Side-chain swaps in a minibinder designed against a lactoylglutathione lyase family protein

The target is a lactoylglutathione lyase family protein from Alphaproteobacteria.

Target sequence: MYSSRDFSFARNFVAIILLMIGSAASSQNAVYDIGNYVSDVEASQKFYTSVFGFEVVMSWNEMEVSEDGVDYKTIPHKGVYMRDVNGTHLEFIESGNPENYREVQEPINHFAIRVDDVELTIARAIEAGAKLAIPISHIRIGSLNVRSGFVFGPDGERIQLVEILAE

Starting binder sequence: MSKFDFAVEVFLKLHDKVSYYWLFVFWELLVADGDEVEAEDLEDAVEILEGQSGITDEELEEIKETVRELADEYGIDVDV

This is the structural model for those sequences.
């Protein structure tokens, strides 16, 4: 062995370093995803994986939402989460009745920014002239557990601010 | 009744009849300020939707019918 203990020590040392690096990276604001409403999630998944080679990270058929992080309600929500080589995500959400989907509807709905403190960041955004769209709520979707709020930017762009919670 | 709970109830009734784009626009219009839903909040949100070019007449009527039903259930007298 570069024994199972020695190999485990080396792997654990690398994992500890990556965890510390990940914690430092999570203290910086970063574009996390671009959210899209689409008529057919499976068709979108096939297109982006075959044309661009994106990785499917997860899919879901429901979402849990809570105002207080304690009392959650489950709502229907069908989507897929894909990731490019740099770790930036695309989110595709199947929008209600597909027969009502129309091309005049903007499919690119929002972009999300990962932040350390969603309350502080919303307060900063409002002080800088943003308008609150959705107050902070708690969302569980697939493997994600987040606190999330939305603001409108200076030109009305819909921005989600996402604080990713430990599991 | 909280605006959050009202928005969730609307979504639950309409998720397979109205595009998520318009359901979440209604949600945004309702929850942007204040906590408790009042008739004016619902009337104002619907009025803004009525002014939008992308919502269909069928989608708008589904939202209006649902708002009327839920408001009546919770004792809120709306004119939508």
């Amino acid at each position: 062995m570069y024994s199972s203990r020695d190999f485990s020590f080396a792997r654990n040392f690398v994992a500890i370093i990556l965890l510390m690096i990940g914690s430092a990276a999570s203290s910086q604001n970063a574009v996390y995803d671009i959210g899209n409403y689409v008529s057919d999630v499976e068709a979108s998944q096939k297109f982006y994986t075959s044309v661009f080679g994106f990785e499917v990270v997860m899919s879901w058929n429901e979402m849990e939402v809570s105002e207080d992080g304690v009392d959650y309600k489950t709502i229907p929500h069908k989507g897929v989460y894909m990731r490019d080589v740099n770790g930036t995500h695309l989110e595709f959400i199947e929008s209600g009745n597909p027969e009502n989907y129309r091309e005049v509807q903007e499919p690119i709905n929002h972009f999300a920014i990962r932040v350390d403190d969603v309350e502080l960041t919303i307060a900063r955004a409002i002080e800088a002239g943003a308008k609150l769209a959705i107050p902070i709520s708690h969302i569980r979707i697939g493997s994600l557990n987040v606190r999330s709020g939305f603001v409108f930017g200076p030109d009305g762009e819909r921005i989600q601010l996402v604080e990713i919670l430990a599991e | 009744m909280s605006k959050f709970d009202f928005a969730v109830e609307v979504f639950l009734k309409l998720h397979d009849k109205v595009s998520y784009y318009w359901l979440f626009v209604f949600w945004e219009l309702l929850v942007a300020d204040g906590d408790e839903v009042e008739a004016e909040d619902l009337e104002d949100a619907v009025e803004i939707l009525e002014g939008q070019s992308g919502i269909t007449d069928e989608e708008l009527e589904e939202i209006k019918e649902t708002v009327r039903e839920l408001a009546d259930e919770y004792g809120i007298d709306v004119d939508v």

The structures and binding effects described here, however plausible, are computed predictions, not measurements.

Design 1 introduces p.Lys17His and p.Gln52Glu, and its predicted affinity improves over the starting baseline. In a binder loop, Lys17 makes a backbone hydrogen bond to target Asn100, and His17 keeps this bond while adding one to target Asn97. Binder position 52 has no lasting contact with the target as either residue. The extra bond may help, even as binder Asp5 comes near the like charge of target Glu67, but the swaps are not tested separately. Both are carried forward.

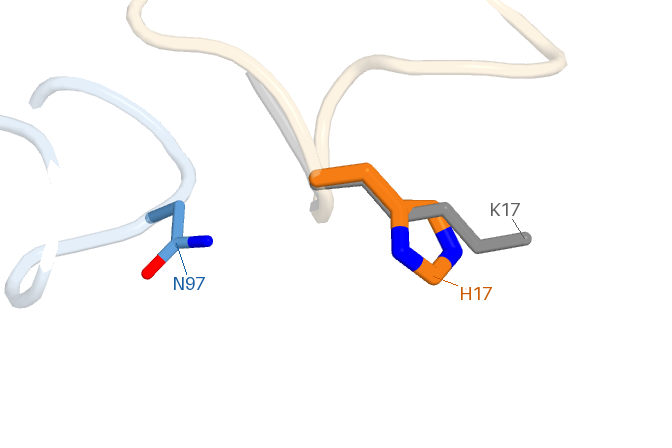
The p.Lys17His swap beside target Asn97, with the old side chain in gray, the new one in orange and target residues in blue. These views use one predicted model apiece and draw its polar contacts as dashes; some don't hold up in repeat predictions, and the text doesn't count them.

Design 2 carries p.Glu28Asp, and its modelled affinity decreases relative to the baseline. Glu28, on the binder's second helix, lies against target Ile134 and Arg158 and forms a salt bridge with the arginine. Aspartate keeps the bridge and the Ile134 contact but no longer packs along Arg158, and binder Val31 loses touch with Ile134. The charge is the same, so the longer reach of glutamate appears to matter. Glu28 stays.

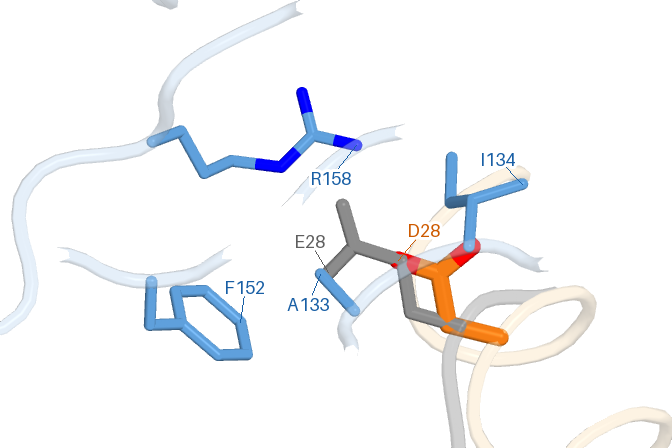
The p.Glu28Asp swap with target Ala133, Ile134, Phe152 and Arg158.

Design 3 combines p.Ser2Gly and p.Glu28Lys, and in the prediction it looks like a far worse binder than the baseline. Binder Ser2 only grazes target Glu67 beforehand, whereas Glu28 pairs with target Arg158. The variant cannot be placed reliably on the target, so its contacts are unknown. A lysine facing an arginine would turn attraction into repulsion, which is a plausible cause, though a share for the glycine cannot be excluded. Neither swap is kept.

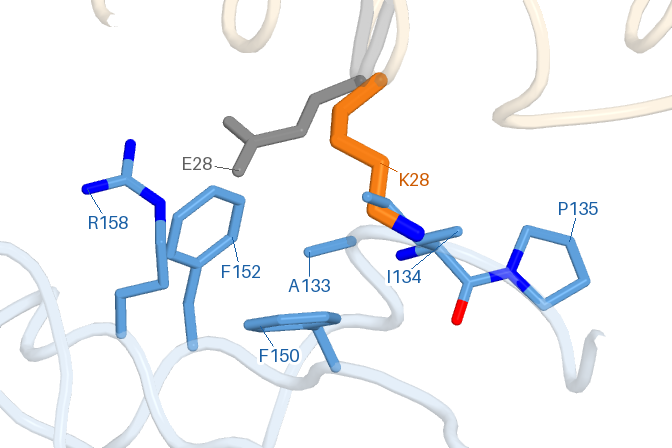
The p.Glu28Lys swap, with the variant laid onto the earlier design's pose, near target Ile134, Phe152 and Arg158.

Design 4 tests p.Val8Ala, and this binder is predicted to bind more weakly than the baseline. Val8, on the binder's first helix, rests against target Lys73. Alanine still touches that lysine, and binder Asp5 now packs against it too. The contacts alone therefore do not explain the loss, although a lone methyl group presumably covers less of the lysine's nonpolar stem than valine does. Val8 is retained.

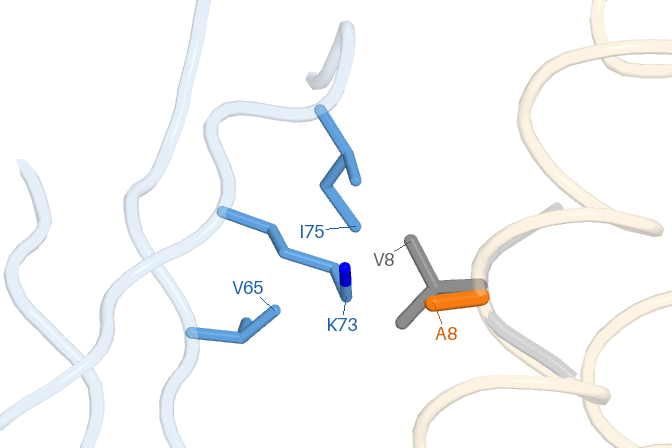
The p.Val8Ala swap with target Val65, Lys73 and Ile75.

Design 5 pairs p.Asp5Glu with p.Val18Thr, a combination computed to be harmful for binding. Asp5, on the binder's first helix, forms a salt bridge with target Lys73 while lying near target Glu67. The longer Glu5 avoids that like charge but loses the bridge and only brushes Lys73. In the binder loop, Thr18 gives up the faint contact of Val18 with target Asn97. Binder Ser2 gains a hydrogen bond to Glu67. The lost bridge may be the main cost, but the swaps are not separated, and both are dropped.

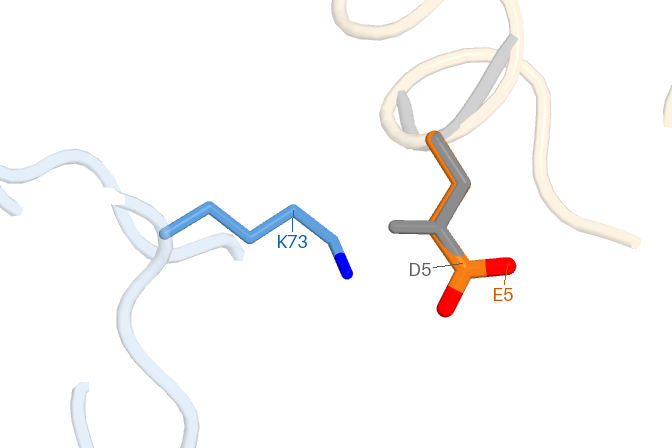
The p.Asp5Glu swap beside target Lys73.

Design 6, the p.Glu28Tyr variant of the baseline, is predicted to be a weaker binder of the target. Tyrosine still meets target Ile134 but has neither the salt bridge nor the packing that glutamate offers target Arg158. Binder Val31 also comes away from Ile134. A neutral aromatic ring seems able to use the hydrophobic side of this site without satisfying its positive charge. The baseline is unchanged.

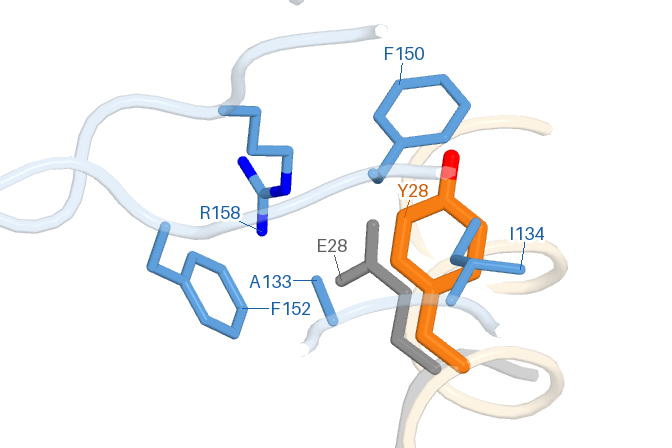
The p.Glu28Tyr swap among target Ala133, Ile134, Phe150, Phe152 and Arg158.

Design 7 introduces p.Glu28Leu, and its predicted affinity is greatly diminished versus the baseline. Where glutamate engages target Ile134 and Arg158, the leucine variant yields no dependable binding arrangement. Leucine cannot form the salt bridge, which probably contributes, but neither can tyrosine, and the contacts do not show why leucine costs so much more. The swap is discarded.

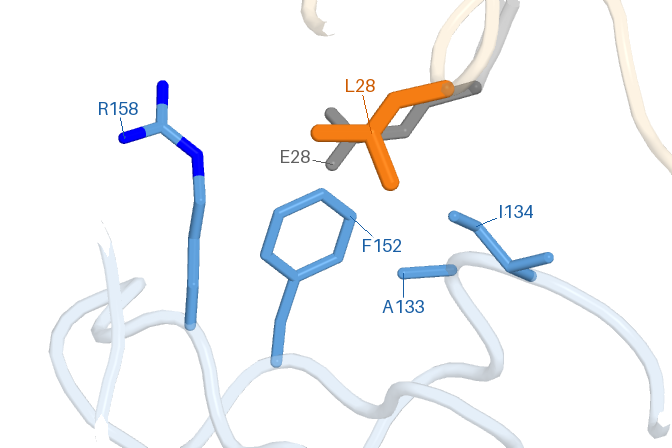
The p.Glu28Leu swap with target Ala133, Ile134, Phe152 and Arg158.

Design 8 carries p.Val25Arg and p.Val31Thr, and its modelled affinity increases relative to the baseline. Both lie on the binder's second helix. Val25 has only a glancing contact with target Arg158, and Arg25 puts a like charge near it, which would ordinarily be unfavorable. Thr31 keeps the contact of Val31 with target Pro135 but not the one with Ile134. Elsewhere, binder Trp27 now packs against Ile134, binder Glu28 reaches target Ala133, and binder Ser2 hydrogen-bonds to target Glu67. The gain may come from this resettling of neighbors, and it cannot be assigned to either swap. Both enter the baseline.

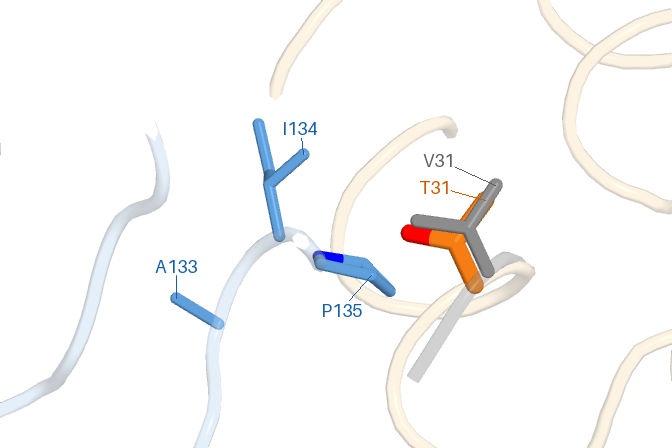
The p.Val31Thr swap beside target Ala133, Ile134 and Pro135.

Design 9, the p.Val8Trp variant, looks in the prediction like a much worse binder than the baseline. Valine touches only target Lys73, while tryptophan spreads across Met63, Val65 and Ile75 as well, and binder Tyr21 gains target Glu106. However, binder Phe11 loses its packing on target Pro76, and binder Tyr20 loses its hydrogen bond to that proline's backbone. The bulky ring may wedge the binder out of position. Together with the alanine result, this suggests that position 8 suits a medium-sized side chain, and valine stays.

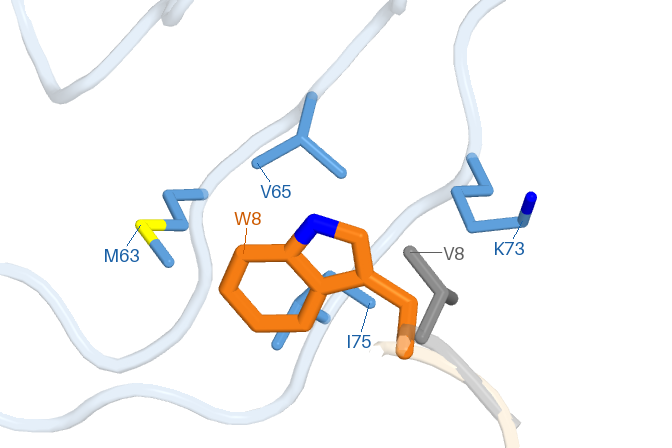
The p.Val8Trp swap among target Met63, Val65, Lys73 and Ile75.

Design 10 tests p.Leu12Phe with p.Tyr20His, and this binder is expected to bind far more weakly than the baseline. Tyr20, on the binder's second helix, nestles among target Tyr37, His77, Ile93, Ser95 and Gly96, with hydrogen bonds to the Pro76 backbone and, through its own backbone, to Ser95. The smaller histidine only packs against Ser95 and bonds to the backbone of target Glu94. On the first helix, Phe12 touches Pro76 in place of target Ile75. Binder Phe24 picks up target Tyr37 and Met63, while binder Glu28 loses target Ala133. Vacating the tyrosine's site is the likeliest cause, though neither swap is isolated. Both are dropped.

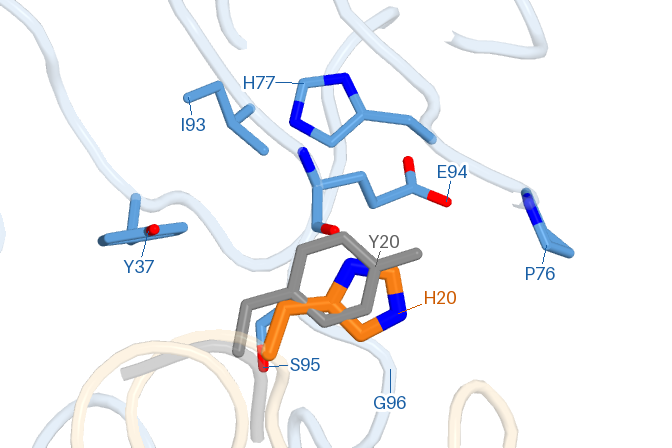
The p.Tyr20His swap with target Tyr37, Pro76, His77, Ile93, Glu94, Ser95 and Gly96.

Design 11 carries p.Glu28Pro, which is computed to be very harmful for binding. Proline keeps the contacts of glutamate with target Ala133 and Phe152 but loses Ile134 and the salt bridge to Arg158. It also lacks the backbone amide hydrogen that a helix needs, so it may distort the binder's second helix. Consistent with a wider shift, binder Tyr21 leaves target Tyr37 and binder Phe11 leaves target Pro76. A new salt bridge from binder Glu59 to target Arg102 does not appear to compensate, and the swap is not kept.

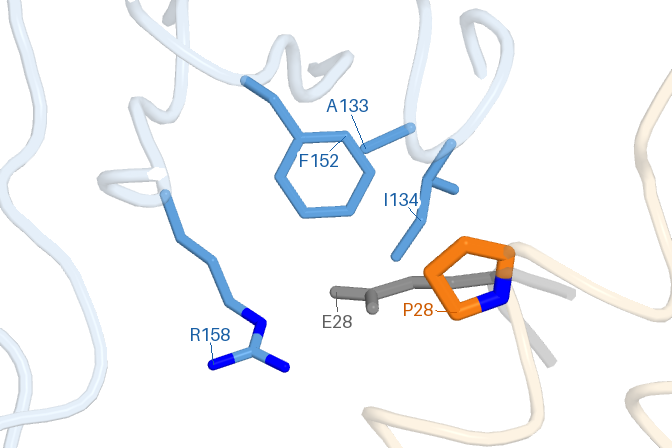
The p.Glu28Pro swap with target Ala133, Ile134, Phe152 and Arg158.

Design 12, which adds p.Phe11Trp and p.Glu28Leu to the baseline, is predicted to be a far weaker binder of the target. Phe11, on the binder's first helix, lies on target Ile75 and Pro76. Trp11 instead packs against Ile75 and His77 and hydrogen-bonds to the Pro76 backbone. Leu28 touches target Ala133, Ile134, Phe152 and Arg158, but the salt bridge is gone. Since leucine alone is very costly in design 7, it may account for this result too, leaving the value of Trp11 unknown. Neither swap is carried forward.

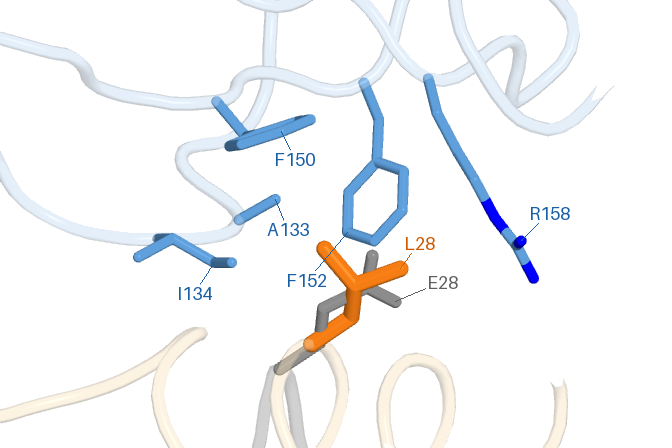
The p.Glu28Leu swap among target Ala133, Ile134, Phe150, Phe152 and Arg158.

Design 13 introduces p.Tyr74Glu, and its predicted affinity improves over the baseline. Position 74 is on the binder's fourth helix, and neither tyrosine nor glutamate makes a persistent contact with the target. The contacts thus offer no explanation, and an effect on the binder's own fold or overall charge is only conjecture. The swap joins the baseline.

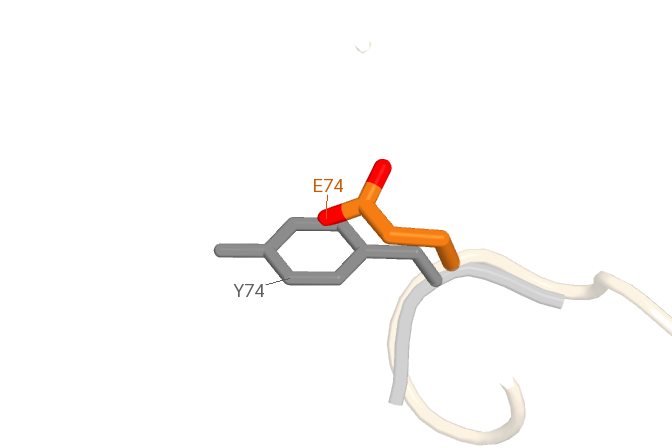
The p.Tyr74Glu swap, with no target residue close enough to be drawn.

Design 14 carries p.Ser2Lys, and its modelled affinity decreases relative to the baseline. Ser2, in the loop at the binder's N-terminus, hydrogen-bonds to target Glu67. Lysine converts this into a salt bridge, and binder Asp5 is no longer close to that glutamate, both of which seem favorable. However, binder Phe4 loses its packing against target Ser137. An exposed salt bridge often yields little because it competes with water, and here it may not repay the shift at Phe4. Ser2 stays.

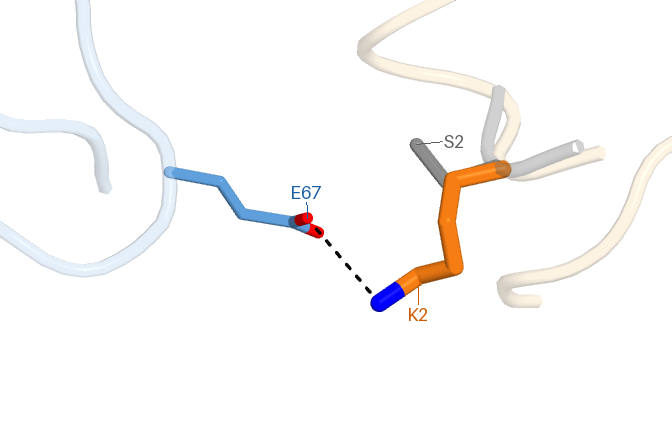
The p.Ser2Lys swap beside target Glu67.

Design 15 combines p.Ser2Lys and p.Asp72Glu, and in the prediction it looks like a worse binder than the baseline. Lys2 again trades the serine's hydrogen bond for a salt bridge with target Glu67, and binder Phe4 again parts from target Ser137. Position 72, on the binder's fourth helix, has no stable contact with the target as either acid. The result mirrors that of the lysine alone, and both swaps are left out.

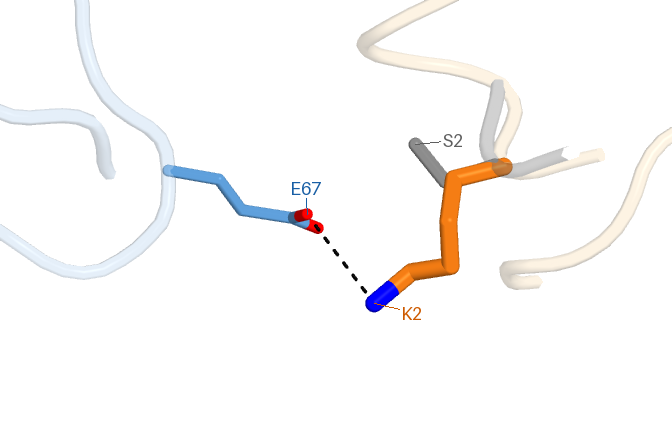
The p.Ser2Lys swap of design 15 with target Glu67.

Design 16 tests p.Ser2Lys with p.Asp35Thr, and this binder is predicted to bind more weakly than the baseline. Position 35, in a binder loop, makes no consistent target contact before or after the swap. Lys2 bridges to target Glu67, and the contact between binder Phe4 and target Ser137 is lost once more. The recurring pattern points to the lysine as the probable cause, and the baseline stands.

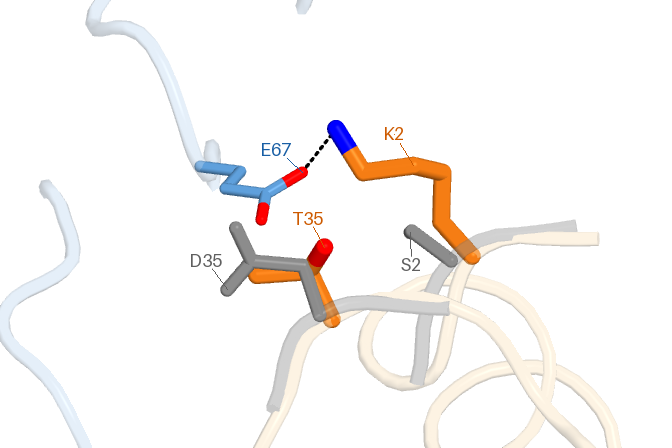
The p.Ser2Lys and p.Asp35Thr swaps, shown with target Glu67.

Design 17 pairs p.Phe4Trp with p.Glu28Ala, a combination computed to be very harmful for binding. On the binder's first helix, Trp4 keeps the contacts of Phe4 with target Val65, Ser66 and Glu67 but not Ser137. Ala28 loses all the contacts of glutamate, including the salt bridge to target Arg158. Binder Phe24 and Trp27 find new packing partners, while the hydrogen bonds from binder Ser2 to Glu67 and from binder Tyr20 to the target Pro76 backbone disappear. The other swaps at position 28 make alanine a likely culprit, but its share is not isolated. Neither swap is kept.

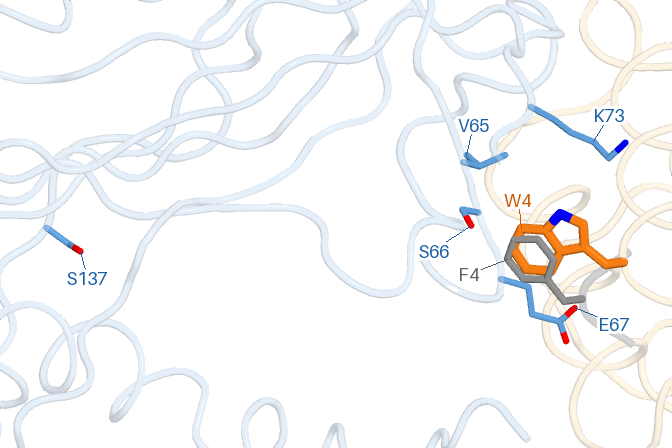
The p.Phe4Trp swap with target Val65, Ser66, Glu67, Lys73 and Ser137.

The best design overall is design 13, which carries p.Lys17His, p.Val25Arg, p.Val31Thr, p.Gln52Glu and p.Tyr74Glu. It is predicted to bind far better than the starting binder, and its interface is modelled with confidence.

Final binder sequence: MSKFDFAVEVFLKLHDHVSYYWLFRFWELLTADGDEVEAEDLEDAVEILEGESGITDEELEEIKETVRELADEEGIDVDV

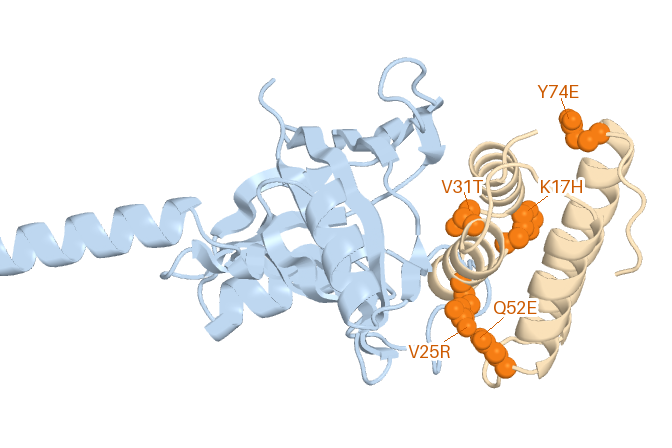
The final complex, with the target in pale blue, the binder in pale orange and side chains that differ from the start as orange spheres.

Against this target, the predictions most clearly favor glutamate at binder position 28, where it pairs with target Arg158 and packs against Ala133, Ile134 and Phe152. Shorter, aromatic, aliphatic and proline replacements all fare worse. They also favor keeping Tyr20 in the site formed by target Tyr37, His77 and Ile93, bonded to the Pro76 backbone, although that evidence comes from a paired swap. Binder Tyr21 adjoins it on target Tyr37, Gln105 and Glu106, while Trp27 and Thr31 cover target Ile134 and Pro135.

On the binder's first helix, the favored design lays hydrophobic Phe4, Val8, Phe11 and Leu12 along the target from Val65 to Pro76, and offers the acids Asp5 and Glu9 to target Lys73. The predictions prefer valine to both alanine and tryptophan at position 8, and serine to lysine at position 2. They argue against adding bulk or a salt bridge where it displaces existing contacts, and above all against giving up the glutamate that faces target Arg158.